# Side chains at the helical face of an Immunity protein 30 domain

A glycine within a helix leaves a gap among the side chains and exposes the backbone beneath. One such glycine lay in the binding site on the target considered here, an Immunity protein 30 domain-containing protein from Prevotellaceae. All complexes were computer models, and the binding outcomes drawn from them were predictions rather than measurements.

Target sequence: MRTVHLERENENQSLIAINKDDEVEDSFCYKLFELGEFDVAKIQELVSYVSLNVLNNNEKNVLKWIIQGVNSCFAYHKDANDYYVIKNYSKKIEDKWGMEWEVVLNAALV

Starting minibinder, 65 residues: MSELLEKLANSDEPFTPENKAIAQDAVRRFIERFGTPNGEYDEDAVVAYYRETIAAIAERLEAAQ

Helices 2 and 3 of the binder lay against the target stretch from E94 to V110, which included that glycine, G98. They also reached target V50, N53 and N71. Each candidate was made from the baseline, meaning the best design up to that point, and was compared with it.

## The aromatic residues and their surroundings

The first candidate carried F30V, and the predicted call was reduced binding. Binder F30, on helix 2, had rested against target M99, whereas the valine variant could not be placed reliably on the target. A short, branched side chain may have been a poor substitute for the ring beside the methionine. F30 was retained.

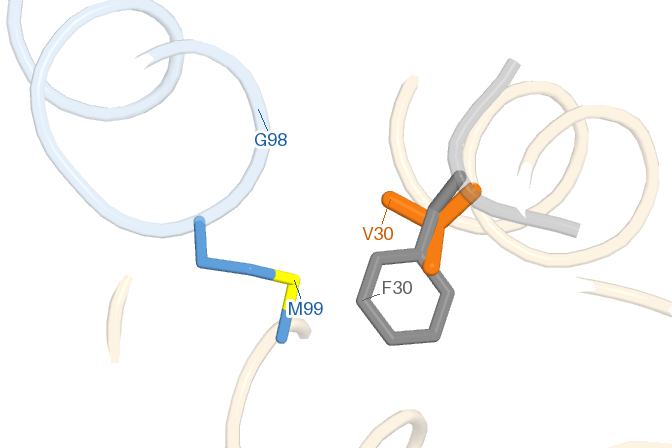
Binder F30V beside target G98 and M99, with the old side chain in gray, the new one in orange and target residues in blue. Each close-up shows one of several predicted models, with close polar atoms joined by dashes; a bond that most other predictions lack is treated as absent in the text.

The F34Y candidate was compared with the baseline, and its predicted binding was judged far better. Binder F34 had lain against target D95 and M99. Tyrosine preserved that packing and added a hydrogen bond to D95, suggesting that its hydroxyl gave the acidic side chain a partner that a bare ring could not. F34Y was carried forward.

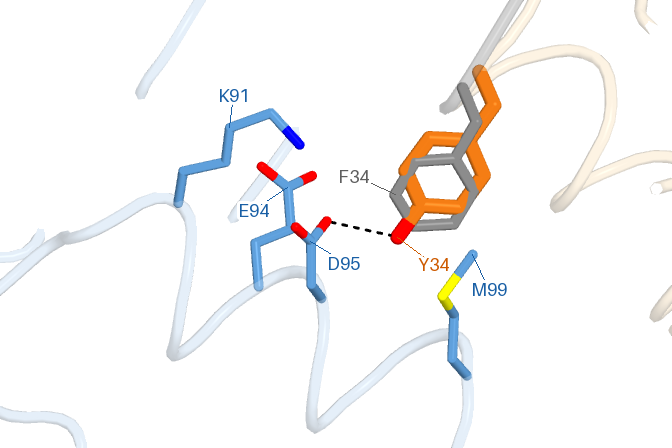
Binder F34Y among target K91, E94, D95 and M99.

With I54M in place, modelled binding rose. Neither residue at this helix 3 position made steady contact with the target, and the only change elsewhere was that binder Y34 lost its packing against target D95. The contacts did not explain the gain. M54 joined Y34 in the baseline.

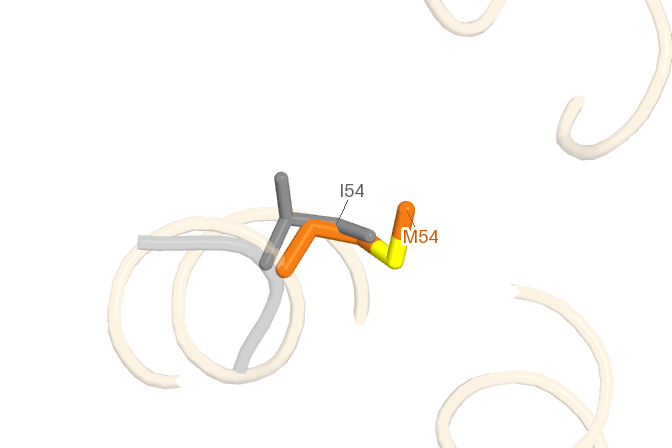
Binder I54M, with no target residue near enough to be drawn.

With Y49L, the binder was predicted to underperform the baseline by a wide margin. Binder Y49, on helix 3, had hydrogen-bonded to the backbone of target G98 while lying against M99 and V103. Leucine, shorter and without a hydroxyl, only grazed these residues and probably could not fill the space over the glycine. A salt bridge from binder R29 to target E102 appeared but did not compensate, and Y49 stayed.

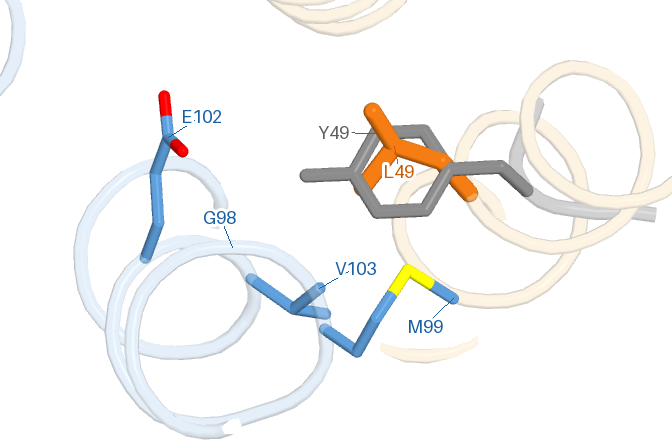
Binder Y49L opposite target G98, M99, E102 and V103.

For A45Y/Y49F, the prediction was greatly reduced binding. Binder A45 had made no lasting target contact, while phenylalanine at 49 removed the hydroxyl that bonded to target G98. The candidate yielded no dependable bound arrangement, so the missing hydroxyl could not be separated from the added bulk at 45. Neither substitution was kept.

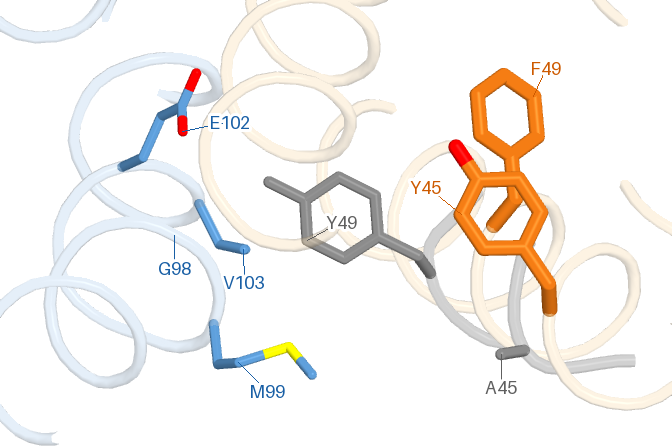
Binder A45Y/Y49F, laid onto the earlier design's pose, near target G98, M99, E102 and V103.

## The surface around target V103

When N19I/E52M was weighed against the baseline, its computed binding was worse. Binder I19 touched target V110 as the asparagine had. Binder M52 settled against target V103, where the glutamate had only brushed M99 and V103, and binder R29 gained a salt bridge to target E102. These added contacts did not account for the decline, and the pair was dropped.

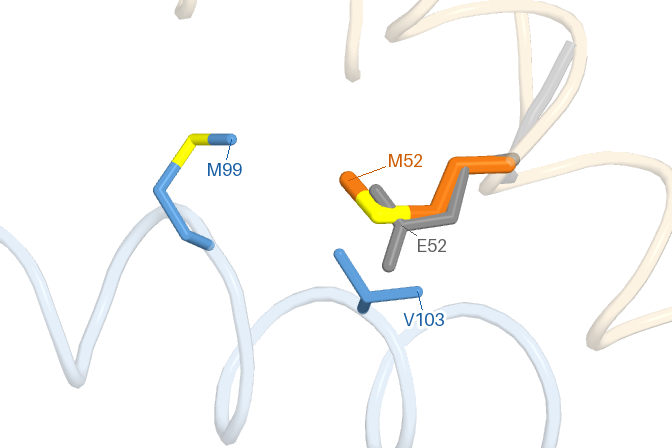
Binder E52M next to target M99 and V103.

With R29N/E52K in place, predicted binding increased. Binder position 29 leaned on target N71 both before and after. The visible change was at binder K52, which lay against target V103 and hydrogen-bonded to the backbone of M99. Lysine plausibly suited this spot because it combines a hydrocarbon stem with a terminal hydrogen-bond donor, although neither substitution was tested alone. Both entered the baseline.

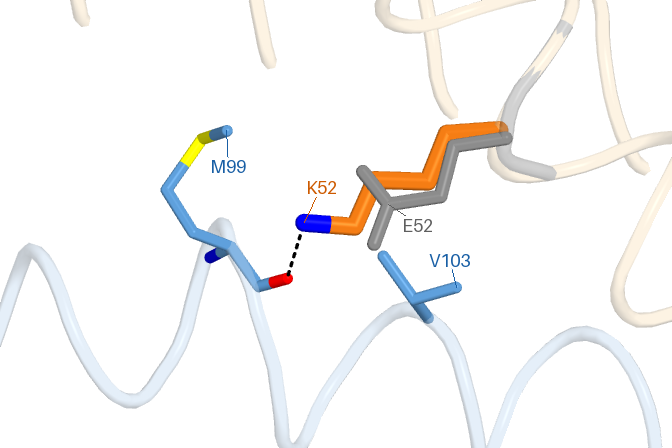
Binder E52K alongside target M99 and V103.

Carrying K52V/A56M, the modelled binder appeared to fall far short of this new baseline. Binder V52 lost the bond to the target M99 backbone and scarcely reached V103. Binder M56 covered target V103, V104 and A107, a surface that alanine had hardly met, and binder Y34 gained packing against target M99. Loss of the lysine, crowding at 56, or both may have outweighed the extra nonpolar contact. The baseline was unchanged.

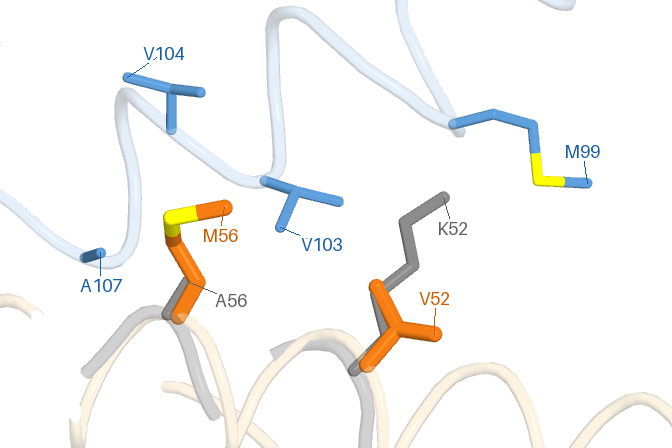
Binder K52V/A56M facing target M99, V103, V104 and A107.

The call for A26L was a large drop in predicted binding. Binder A26, on helix 2, had only skimmed target N106, whereas leucine pressed against E102, V103 and N106. Binder N29 also left target N71 and hydrogen-bonded to E102. That shift suggested that the larger side chain disturbed a close fit between helices, so the alanine was retained.

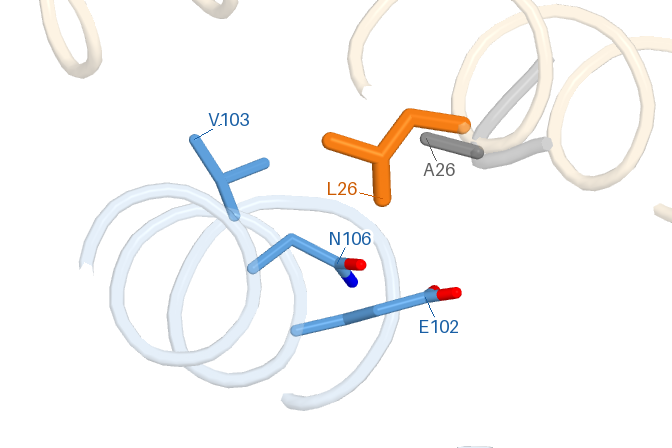
Binder A26L against target E102, V103 and N106.

The N29K/A56K candidate was assessed next, and its expected binding was far worse than the baseline's. Binder K29 made only glancing contact with target N71 and E102. Binder K56 spread over target V103, V104 and A107, while binder K52 lost its packing on V103. A long residue at 56 had again accompanied a large loss, consistent with limited room, though again a second substitution clouded the cause. Both were discarded.

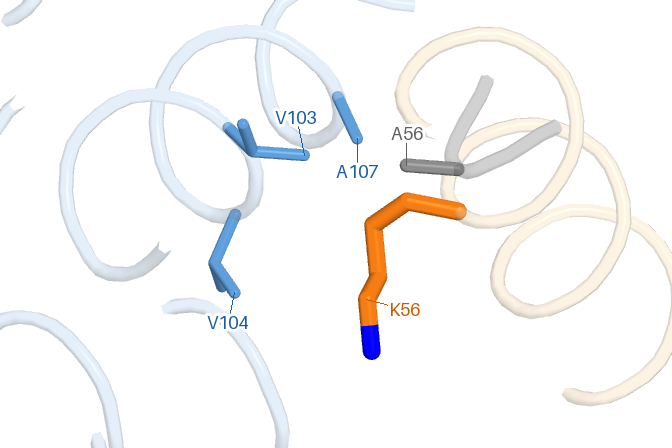
Binder A56K over target V103, V104 and A107.

## The two ends of the interface

With K52I/R60L in place, computed binding fell steeply. Binder R60 had hydrogen-bonded to the backbone of target V50 and N53 and rested on A108 and V110, while binder K52 had bonded to the target M99 backbone. Neither nonpolar side chain could supply such bonds, a likely reason for the loss, but no trustworthy pose emerged to confirm it. K52 and R60 remained.

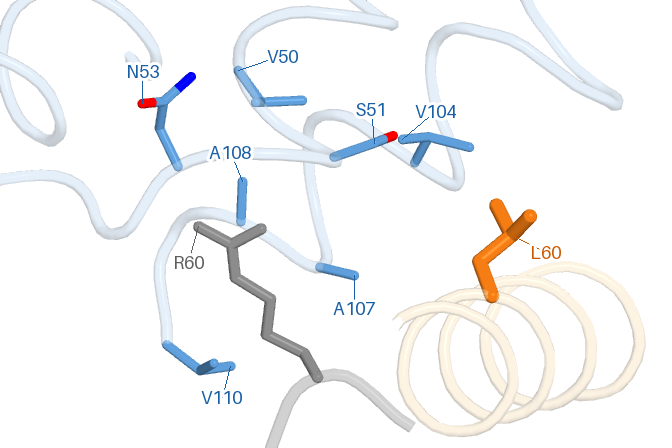
Binder R60L, laid onto the earlier design's pose, with target V50, N53, A107, A108 and V110 among the residues drawn.

With R33L, the binder appeared to match the baseline in predicted binding. Binder R33 had formed salt bridges with target E94 and E102, a hydrogen bond to N71, and packing against E94. Leucine gave up those polar links but kept the E94 packing, reached target F74, and hydrogen-bonded through its own backbone to K78. One set of interactions seemed to offset the other, so a charge was not essential here. In the absence of a gain, R33 stayed.

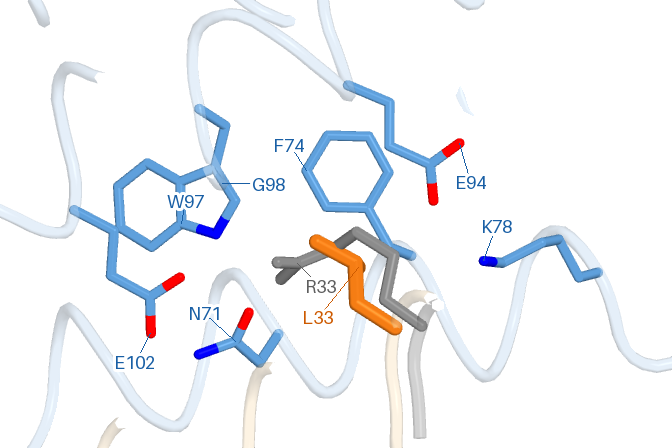
Binder R33L amid target residues including N71, F74, K78, E94 and E102.

For F30Y/L61A, the predicted effect was weaker binding. Binder position 30 had only marginal contact with target M99 by this stage, and tyrosine did not change that. Alanine at binder position 61 gave up the leucine's contact with target V110. That lost packing offered the simpler explanation, although a cost from the new hydroxyl could not be excluded. The pair was set aside.

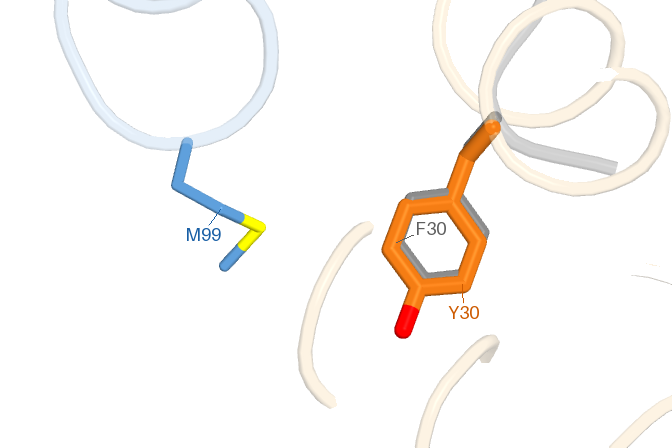
Binder F30Y near target M99.

The N29T candidate was set against the baseline, and its modelled binding was judged about equivalent. Threonine lay against target N71 just as asparagine had, suggesting that either small polar residue could serve. The baseline kept N29.

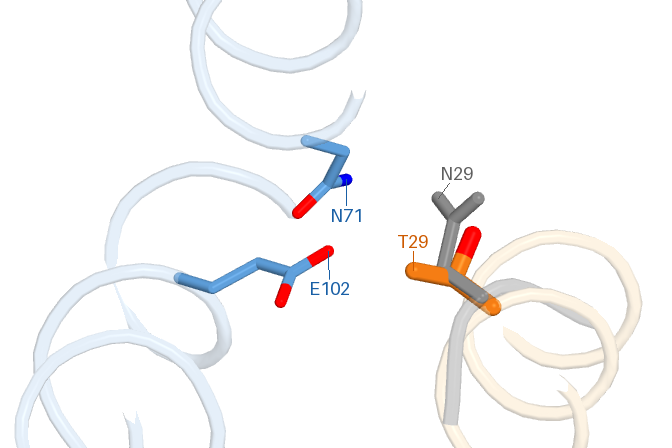
Binder N29T beside target N71 and E102.

## The polar contacts from target E94 to E102

With Y49F alone in place, predicted binding dropped sharply. Phenylalanine still touched target V103 but lost the hydrogen bond to the G98 backbone, along with the packing on G98 and M99. Because the two side chains differ only by a hydroxyl, this candidate isolated that group's contribution. The bond probably also held the ring in its seat over the glycine, and Y49 was kept.

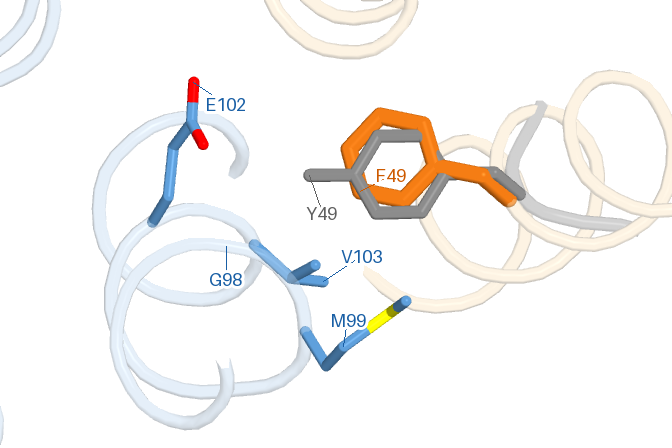
Binder Y49F facing target G98, M99, E102 and V103.

Bearing N19Y/R33K, the binder was expected to trail the baseline by a long way. Binder Y19 maintained the contact with target V110. Binder K33 kept the salt bridge to target E102 but lost the arginine's links to N71 and E94. Lysine's single amino group may have been unable to span the partners of the broader guanidinium group, though Y19 could also have contributed. Neither change was adopted.

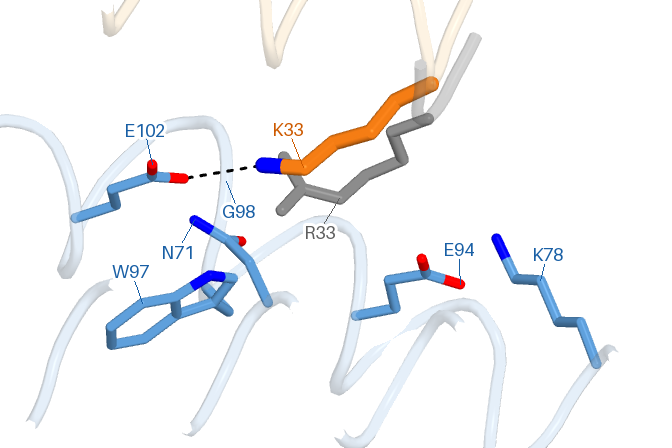
Binder R33K, from N19Y/R33K, with surrounding target residues including N71, E94 and E102.

The prediction for R33K/I57L was much weaker binding. Binder L57 met target A107 and V110 as isoleucine had. This time binder K33 held both target N71 and E102, yet it again missed E94. Since arginine and the tolerated leucine at 33 both touched E94, that contact may have mattered more than positive charge, although lysine was never tested alone. The baseline stood.

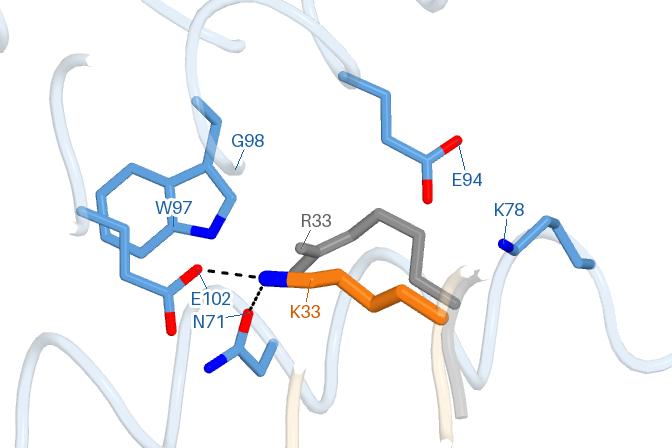
Binder R33K, from R33K/I57L, near target N71, K78, E94, W97, G98 and E102.

Compared with the baseline, Y34R/R60S was judged worse in predicted binding. Binder R34 replaced the hydrogen bond to target D95 with a salt bridge but brought its charge close to the likewise positive target K91. Binder S60 touched target A107 and bonded to its backbone, giving up the arginine's reach to V50, N53, A108 and V110. Elsewhere, binder R33 lost its salt bridge to target E94, and binder K52 traded its bond to target M99 for packing. Repulsion and shortened reach were both plausible costs, and the pair was not kept.

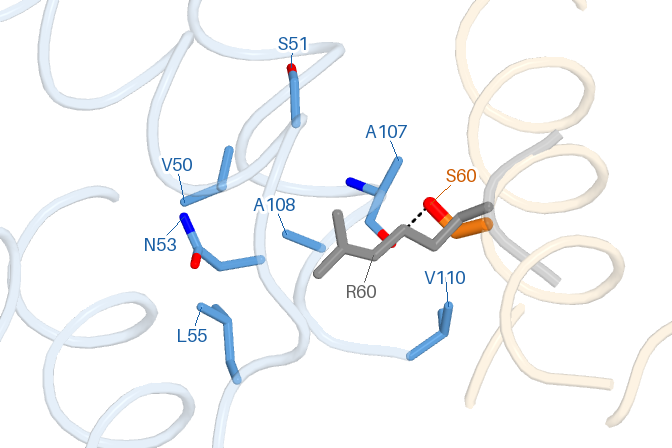
Binder R60S with nearby target residues including V50, N53, A107, A108 and V110.

With N29Q/Y49E in place, expected binding fell a long way. Binder N29 had rested on target N71 and binder Y49 over target G98, but the new complex was too uncertain for its contacts to be read. Glutamate offers neither a ring nor a donor hydroxyl, so the loss agreed with the other replacements of Y49, without ruling out an effect of Q29. The candidate was rejected.

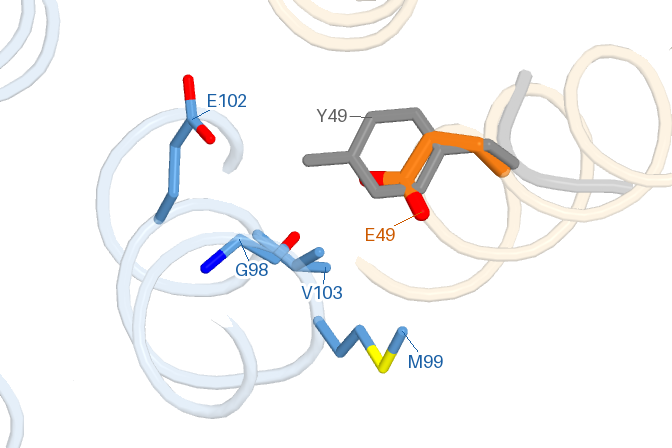
Binder Y49E, laid onto the earlier design's pose, opposite target G98, M99, E102 and V103.

## The interface as a whole

The best design in the series carried R29N/F34Y/E52K/I54M. Its predicted binding was far better than that of the starting design, and its interface was modelled with confidence.

Final sequence: MSELLEKLANSDEPFTPENKAIAQDAVRNFIERYGTPNGEYDEDAVVAYYRKTMAAIAERLEAAQ

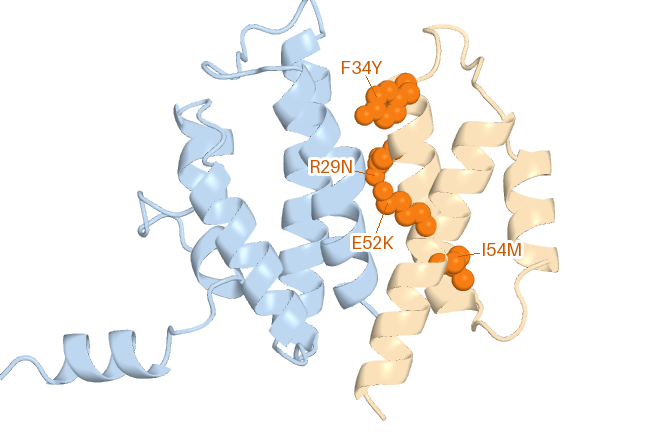
The whole final complex, with the target in pale blue, the binder in pale orange and the side chains of R29N/F34Y/E52K/I54M as orange spheres.

The predictions favored side chains that could lie along the target helix and end in a hydrogen-bond donor. The clearest cases were tyrosine at binder position 49, bonded to the backbone of target G98, and tyrosine at 34, bonded to target D95. Binder K52, reaching the target M99 backbone, and binder R60, reaching the backbone of target V50 and N53, fitted the same pattern, although their evidence came from paired substitutions.

Around these, the models favored arginine or leucine at binder position 33, in contact with target E94, and accepted asparagine or threonine at 29. They preferred methionine to isoleucine at 54 for reasons the contacts did not reveal. Binder I22, I57 and L61 supplied nonpolar packing around target V110.

The substitutions most clearly disfavored were replacement of binder Y49, even by phenylalanine, leucine at 26 and valine at 30. Long side chains at 56, lysine at 33, nonpolar residues at 52 and shorter residues at 60 were also suspect, though seen only in pairs. On this target, extra contact alone was a poor guide to predicted binding, which tended to be best when the hydrogen bonds were preserved and binder positions 26 and 56 stayed small.